# Side-chain chemistry at the interface with a PAS domain S-box protein

The site on this Flavobacteriales PAS domain S-box protein posed a problem of mixed chemistry. A helix and an adjoining sheet presented aliphatic and aromatic side chains, interspersed with polar and charged groups. A binder had to cover the nonpolar surface without stranding those groups away from water.

Target sequence: MMDNAALLYALVQNALDGIITIDDIGTIETINPAGCVLFGYQQEEVIGKNISMLMPSPDRESHDNYLSKYKTTRKPSIIGIGRELTGMRKGGYLFPMKLGVSEVIYSGRTIYAGFIHDLSQQKVEEERYKDYASHLEELVEERTKSLNDTIFALEKAKEKVSISLEKEKELSKLK

Starting 65-residue minibinder: PSSRREAMRRIIIFLFAAYSYLRYLVQPAGLDNDPEYQEMLEEMEEELEELFEEFEEELEEEEEE

A model of the two together, with the target as the first chain:
Amino acid sequence: MMDNAALLYALVQNALDGIITIDDIGTIETINPAGCVLFGYQQEEVIGKNISMLMPSPDRESHDNYLSKYKTTRKPSIIGIGRELTGMRKGGYLFPMKLGVSEVIYSGRTIYAGFIHDLSQQKVEEERYKDYASHLEELVEERTKSLNDTIFALEKAKEKVSISLEKEKELSKLK
Amino acid sequence: PSSRREAMRRIIIFLFAAYSYLRYLVQPAGLDNDPEYQEMLEEMEEELEELFEEFEEELEEEEEE
Repeated sequence: MMDNAALLYALVQNALDGIITIDDIGTIETINPAGCVLFGYQQEEVIGKNISMLMPSPDRESHDNYLSKYKTTRKPSIIGIGRELTGMRKGGYLFPMKLGVSEVIYSGRTIYAGFIHDLSQQKVEEERYKDYASHLEELVEERTKSLNDTIFALEKAKEKVSISLEKEKELSKLK
Repeated sequence: PSSRREAMRRIIIFLFAAYSYLRYLVQPAGLDNDPEYQEMLEEMEEELEELFEEFEEELEEEEEE
């Protein structure tokens, strides 16, 4: 029999988004399979560690302030508004991601859930389409100029032929 | 043992996180005002709270031993 607990567990285990929970000081308590794949860690490597290990070093001042800022505001309005951030995979590899945050309260405990969507493929595809569109525009401009130059040359040639025909016509009348 | 207890705690935390994720996914669609959807969420929340209470009872029994 499928109940709601089984359905919710299946949701977190099969989600394409990374789902990570942390306590109020940033210690990672859980990470779902998608989160492990996304960040390149085994679950055992991140449980008990601080969430800052998933953030780039130059952004560490911002990310440390991010955790402090979130704690200070603690507004549900951050929930449902995804922010684009830079994450860091194992080995120091940066990637763009969208982060949603939720406060999770149970039996007097407060933990925070992060929902991470990898934007890497989307960004690559967007840039490819931008490049393709730019190349097409350049080609159209080039062909348009070439056509206009050809039209101008044909108009000049037509004028020369018209003048020559008129001269020939005049000469044959003197006969 | 304590390894099993920790595993159960993580599962419960995942379930509450999954509940929160479901709410996050549907917020843009405006389903949070749908009465049928709200009833479903309340049922899920009640089930999770019952499961957590059962877990707390198991923890107390293990500590008394």

All structures and binding effects described here were predicted by computation rather than measured in a laboratory. The binder's first helix lay across the target's helix and sheet, while its second reached target Asn4, Leu8 and Tyr106. Each mutant of the binder was built on, and compared with, the best design up to that point, called the baseline.

## The first helix against the target's helix and sheet

F14L/L15S/D34N underperformed the starting design in silico. Binder Leu14 kept target Thr30 and reached Tyr9, but gave up Val12, Ile31 and Asn32. Binder Ser15 only grazed target Ala5 and Leu8, which leucine had covered, and loop position 34 stayed out of contact. Shrinking two neighbours together may have removed too much packing.

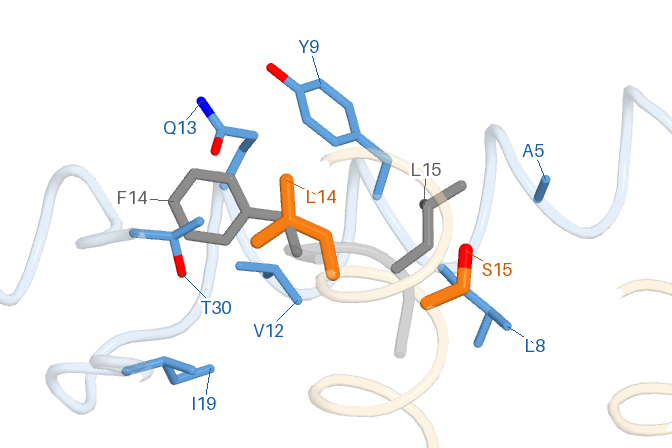
F14L/L15S near target Ala5, Leu8, Tyr9 and Thr30, with old side chains gray, new ones orange and target residues blue. Dashes in these pictures mark polar contacts in a single prediction; the discussion ignores those that don't recur across predictions.

S20N/Y21F performed on a par with the baseline in silico and was not kept. Binder Phe21 retained most of the ring's packing but lacked the hydroxyl to bond with target Asp17. Binder Asn20 gained hydrogen bonds to target Ser102 and the Glu103 backbone, possibly offsetting that loss.

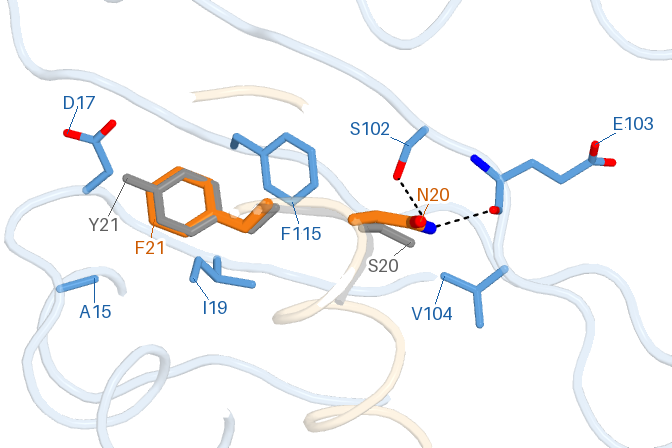
S20N/Y21F beside target Asp17, Ser102, Glu103 and Phe115.

F14L/Y19L outperformed the starting design in silico and became the baseline. Binder Leu19 rested against target Leu8, which tyrosine had scarcely reached, while binder Leu14 packed only against target Val12. Since F14L had also appeared in an unsuccessful mutant, the new leucine pairing was the likelier benefit, although it was not isolated.

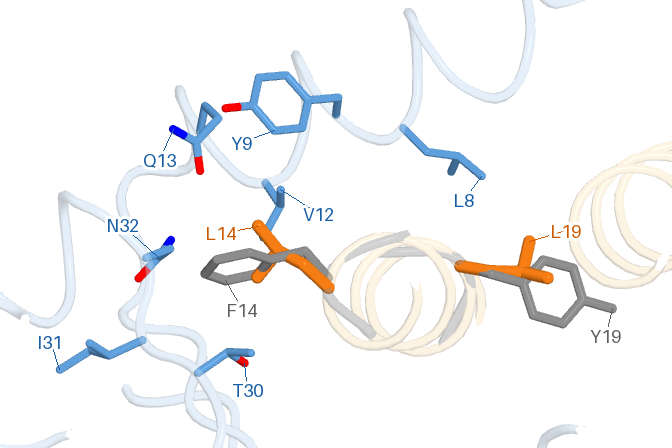
F14L/Y19L with target Leu8, Val12 and Thr30.

With A18F/Y24D, the binder underperformed severely in silico, and no reliable complex was predicted. Binder Ala18 had sat against target Leu8 and Val12, probably leaving little room for a ring. Aspartate, meanwhile, was a poor chemical substitute for binder Tyr24, which had covered target Gly100 and Phe115.

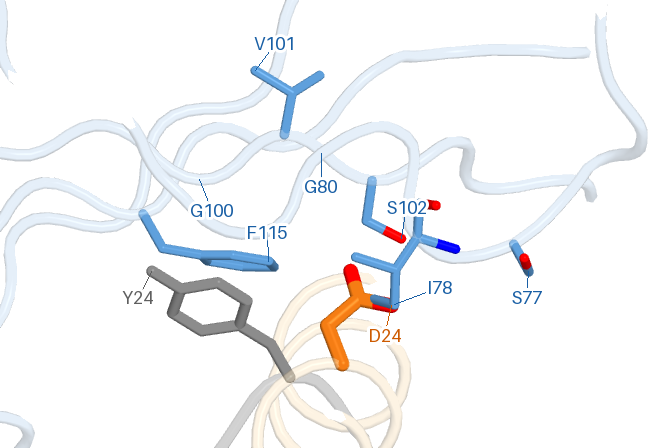
Y24D, laid onto the baseline's pose, near target Gly80, Gly100 and Phe115.

R9N/I13L made little difference in silico and was set aside. Binder Asn9 gave up the arginine's salt bridge to target Glu29, while binder Leu13 preserved the isoleucine's contacts with target Thr21, Thr30, Tyr106 and Ile111 and added Glu29. The salt bridge therefore seemed dispensable.

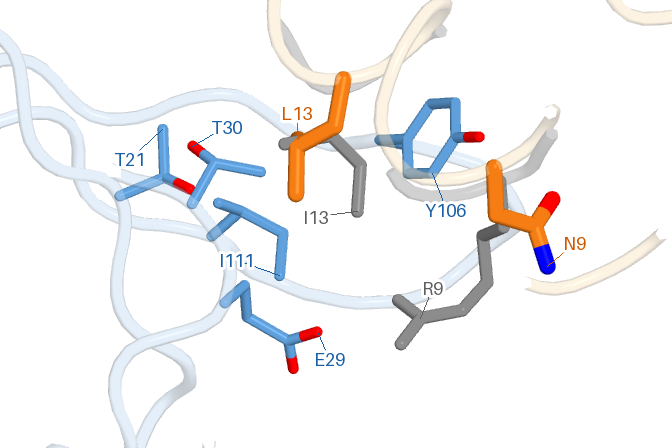
R9N/I13L among target Thr21, Glu29, Tyr106 and Ile111.

A17S/Y21H likewise matched the baseline in silico without replacing it. Binder Ser17, like alanine, only brushed the sheet. Binder His21 lost target Leu11 and Ala15 but still hydrogen-bonded to Asp17 and packed against Ile19 and Phe115, suggesting that a smaller ring could serve.

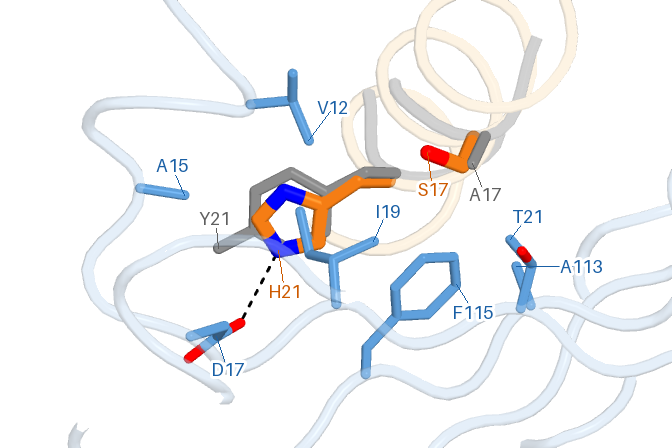
A17S/Y21H facing target Asp17, Ile19, Thr21 and Phe115.

## The two helices around target Leu8, Asp17 and Tyr106

The I13F/E49Q mutant underperformed in silico. Binder Phe13 contacted target Arg109 and Ile111 but left Thr21, Thr30 and Tyr106, as though the rigid ring could not fit the space that isoleucine had filled. Binder Gln49 gained packing against target Tyr106, which evidently did not compensate.

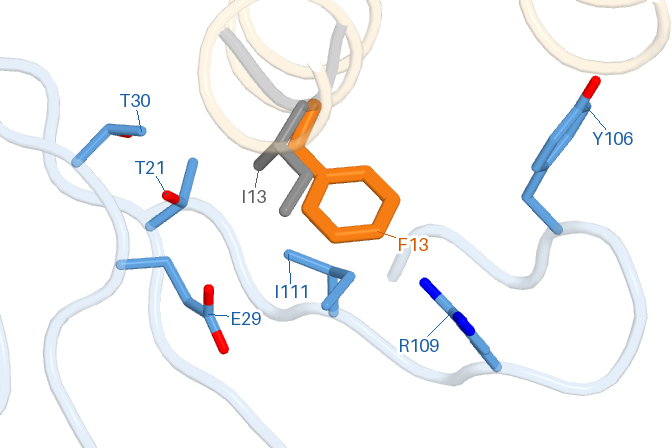
I13F near target Thr21, Tyr106, Arg109 and Ile111.

F16L/L48G underperformed by a wide margin in silico. Binder Leu16 maintained the phenylalanine's contacts with target Val104 and Tyr106, whereas binder Gly48 lost the leucine's hold on target Ala5 and Leu8. Glycine was the stronger suspect, since it removed a hydrophobic side chain and also tends to destabilize helices.

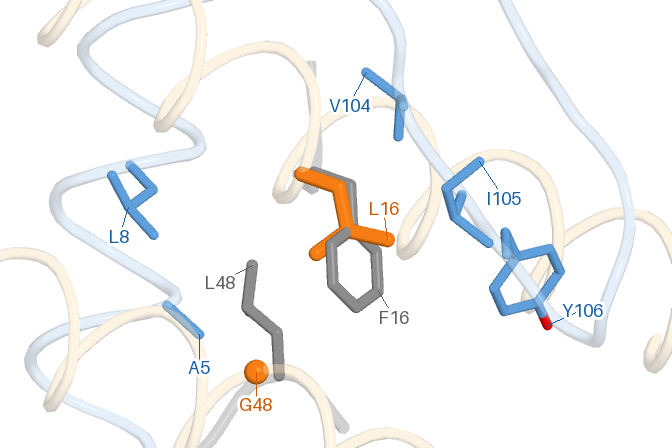
F16L/L48G with target Ala5, Leu8, Val104 and Tyr106.

R9H/Y21R also fell far short of the baseline in silico, yielding no trustworthy binding pose. Binder Arg9 had already been replaced without evident cost, which pointed toward position 21. Arginine there could complement target Asp17, but its charged tip was probably ill suited to the surrounding Leu11, Ile19 and Phe115.

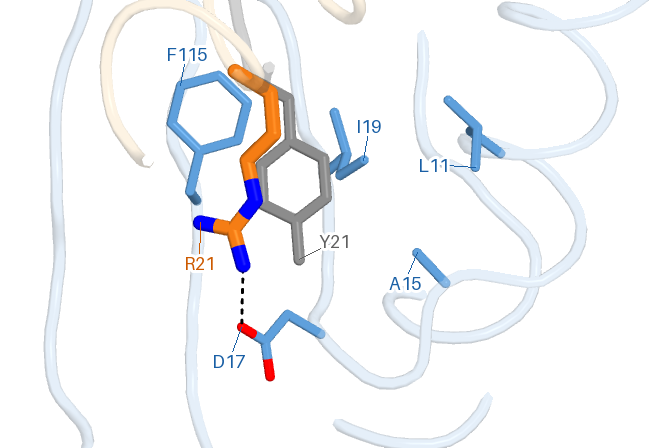
Y21R amid target Leu11, Asp17, Ile19 and Phe115.

Next came I11F/F52E, which outperformed the baseline in silico and took its place. Binder Phe11 reached target Tyr9, where isoleucine had held no stable contact in the baseline. Binder Glu52 kept the phenylalanine's packing against target Tyr106 and added hydrogen bonds to the side chain and backbone of Ser107, which binder Glu56 now also engaged. A carboxylate plausibly suited this polar loop, although either mutation could have supplied the gain.

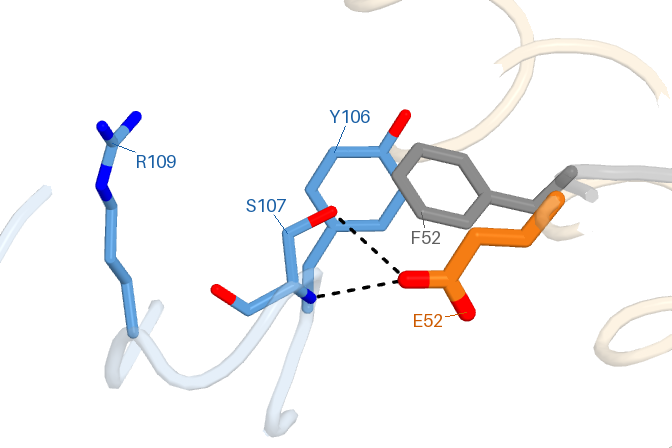
F52E beside target Tyr106, Ser107 and Arg109.

I13M/A18G/P28E outperformed that design in silico and was carried forward. Binder Glu28 formed a salt bridge with target Lys98 where proline had made no lasting contact, and removing proline may also have favored the helix. Flexible binder Met13 kept target Tyr106 and exchanged Thr21 for Glu29 and Ile111. Binder Gly18 made less contact with target Leu8 and Val12 than alanine had, so it may merely have been tolerated.

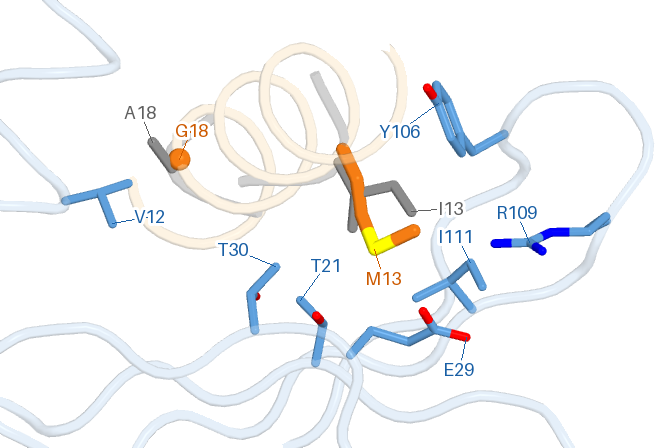
I13M/A18G near target Val12, Glu29, Tyr106 and Ile111.

In silico, E47L/E52K underperformed. Binder Leu47 touched target Met1 but could not reproduce the glutamate's hydrogen bond to Asn4. Binder Lys52 stayed against target Tyr106 yet lost both bonds to Ser107. Removing hydrogen-bond acceptors at two edges of the interface was the probable cost.

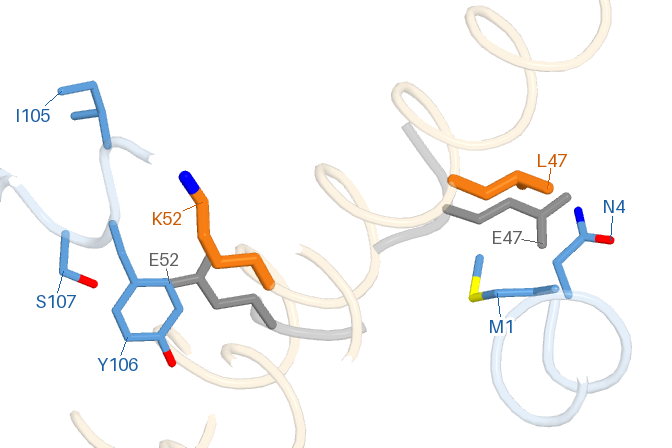
E47L/E52K with target Met1, Asn4, Tyr106 and Ser107.

## The central contacts and the target's N-terminal helix

L15S/A17V/L25K outperformed the baseline in silico, and all three mutations were retained. Binder Val17 packed against target Val12, Thr21 and Val104, apparently filling space that alanine had left open. Binder Lys25 formed a salt bridge with target Asp17 from a previously idle position. Binder Ser15 surrendered target Leu8 and Tyr9 but hydrogen-bonded to the Ala5 backbone, while binder Phe11 extended onto target Ala5 and Ala6. L15S had earlier accompanied a loss, so its value may have depended on its neighbours.

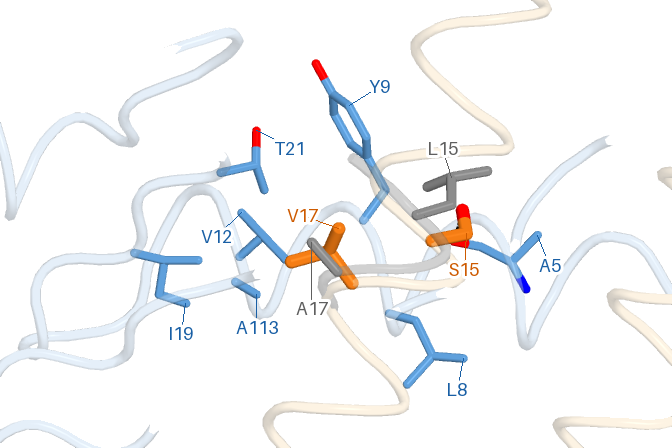
L15S/A17V against target Ala5, Val12 and Thr21.

V17L/L19Y/L48Q heavily underperformed the new baseline in silico. Binder Leu17 exchanged target Val104 for Ile19, and binder Tyr19 left target Leu8 for Pro76. Binder Gln48 kept target Leu8 but lost Ala5, and binder Met44 also lost Leu8. Erosion of the hydrophobic cover around that leucine offered a likely explanation.

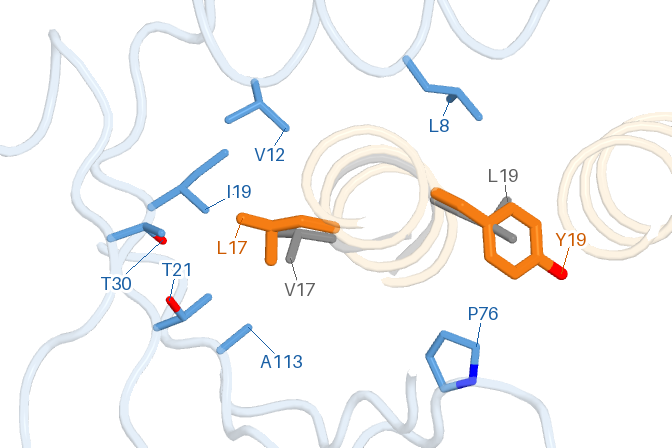
V17L/L19Y with target Leu8, Val12, Ile19 and Pro76.

F11Y/M44R/E47R came out level in silico, leaving the baseline unchanged. Binder Tyr11 kept the ring's contacts and added a hydrogen bond to the target Ala6 backbone. Binder Arg47 lost the hydrogen bond to target Asn4, but binder Arg44 supplied new ones while preserving the methionine's packing, perhaps compensating.

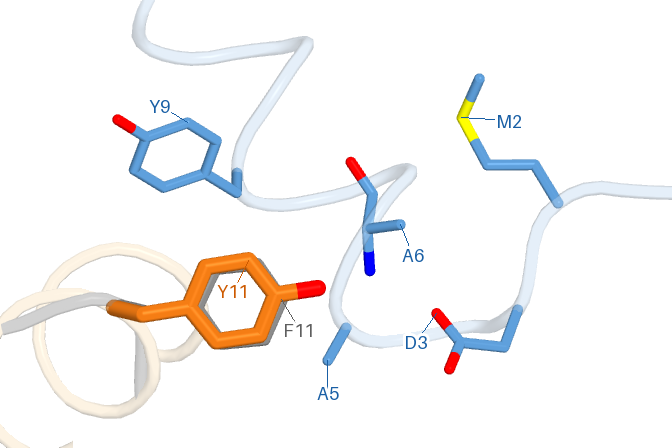
F11Y over target Ala5, Ala6 and Tyr9.

For F11Y/Y21R/Y24K, the underperformance in silico was large. Binder Tyr11 again bonded to the target Ala6 backbone. Binder Arg21 formed a salt bridge with target Asp17 but lost Leu11 and Ala15, and binder Lys24 lost target Phe115 and hardly met Gly80 and Gly100. The salt bridges of binder Lys25 and Glu28 also disappeared. One new ion pair apparently could not replace two aromatic rings.

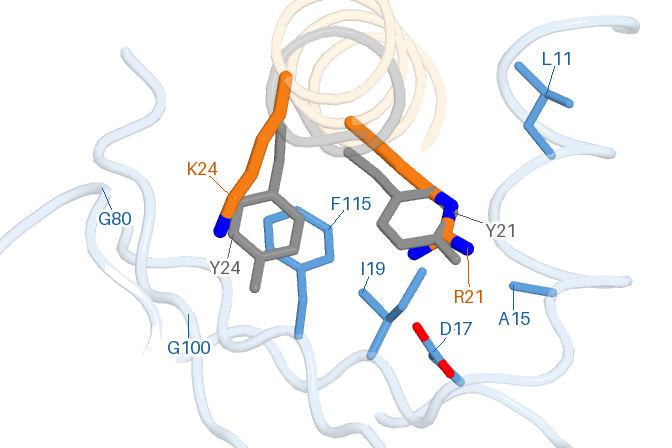
Y21R/Y24K near target Asp17, Gly80, Gly100 and Phe115.

F16W/G18P/E47Q markedly underperformed in silico. Binder Trp16 contacted target Pro76 instead of Tyr106, while binder Gln47 preserved a hydrogen bond to target Asn4. Binder Pro18 packed against target Leu8 and Val12 more closely than glycine had, but proline lacks the amide hydrogen that a helix needs. Distortion could explain why binder Phe11 lost target Ala5 and Ala6.

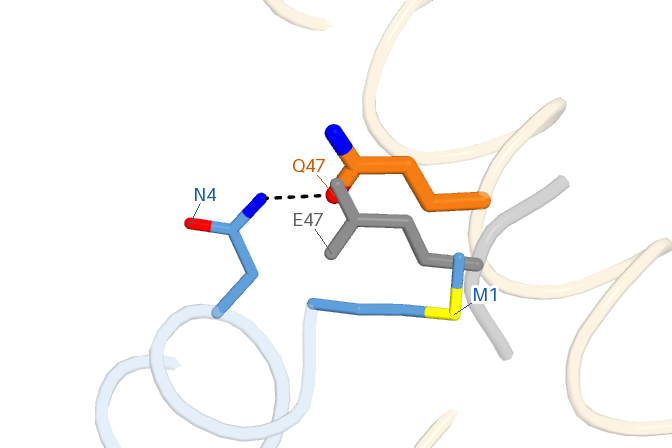
E47Q beside target Met1 and Asn4.

## What the target favored

The best design was the baseline established by L15S/A17V/L25K, which also carried F14L/Y19L, I11F/F52E and I13M/A18G/P28E. It far outperformed the starting design in silico, and its interface was predicted with confidence.

Final sequence: PSSRREAMRRFIMLSFVGLSYLRYKVQEAGLDNDPEYQEMLEEMEEELEELEEEFEEELEEEEEE

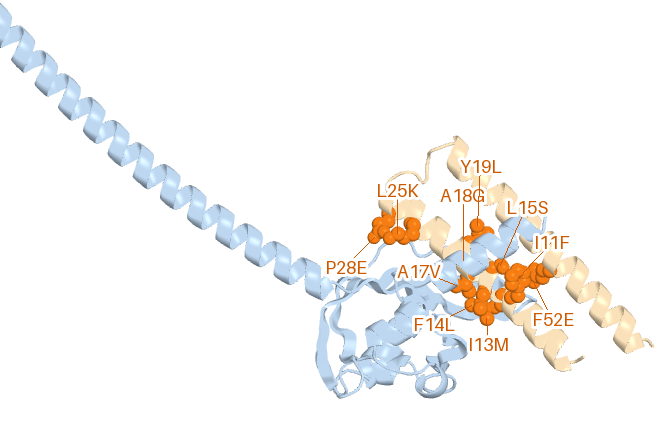
The final complex, with the target pale blue, the binder pale orange and side chains differing from the start as orange spheres.

Because mutations were made in groups, individual preferences remained inferences. The predictions favored rings at binder positions 21 and 24, over target Phe115 and its neighbours, with tyrosine, phenylalanine or histidine accepted at 21. They also favored phenylalanine or tyrosine at binder position 11, against target Tyr9, and leucines at binder positions 19 and 48, around target Leu8. Toward the sheet, the preferred binder residues were valine at 17, an aliphatic chain at 13 and phenylalanine at 16, the latter two meeting target Tyr106.

Around this core, the predictions favored polar partners: binder Lys25 for target Asp17, binder Glu28 for target Lys98, binder Glu52 for target Ser107, and a hydrogen bond to target Asn4 from binder position 44 or 47. They disfavored mutants that put a charge at binder position 21 or 24, a ring at 13, phenylalanine or proline at the tightly placed position 18, or glycine or glutamine in place of Leu48.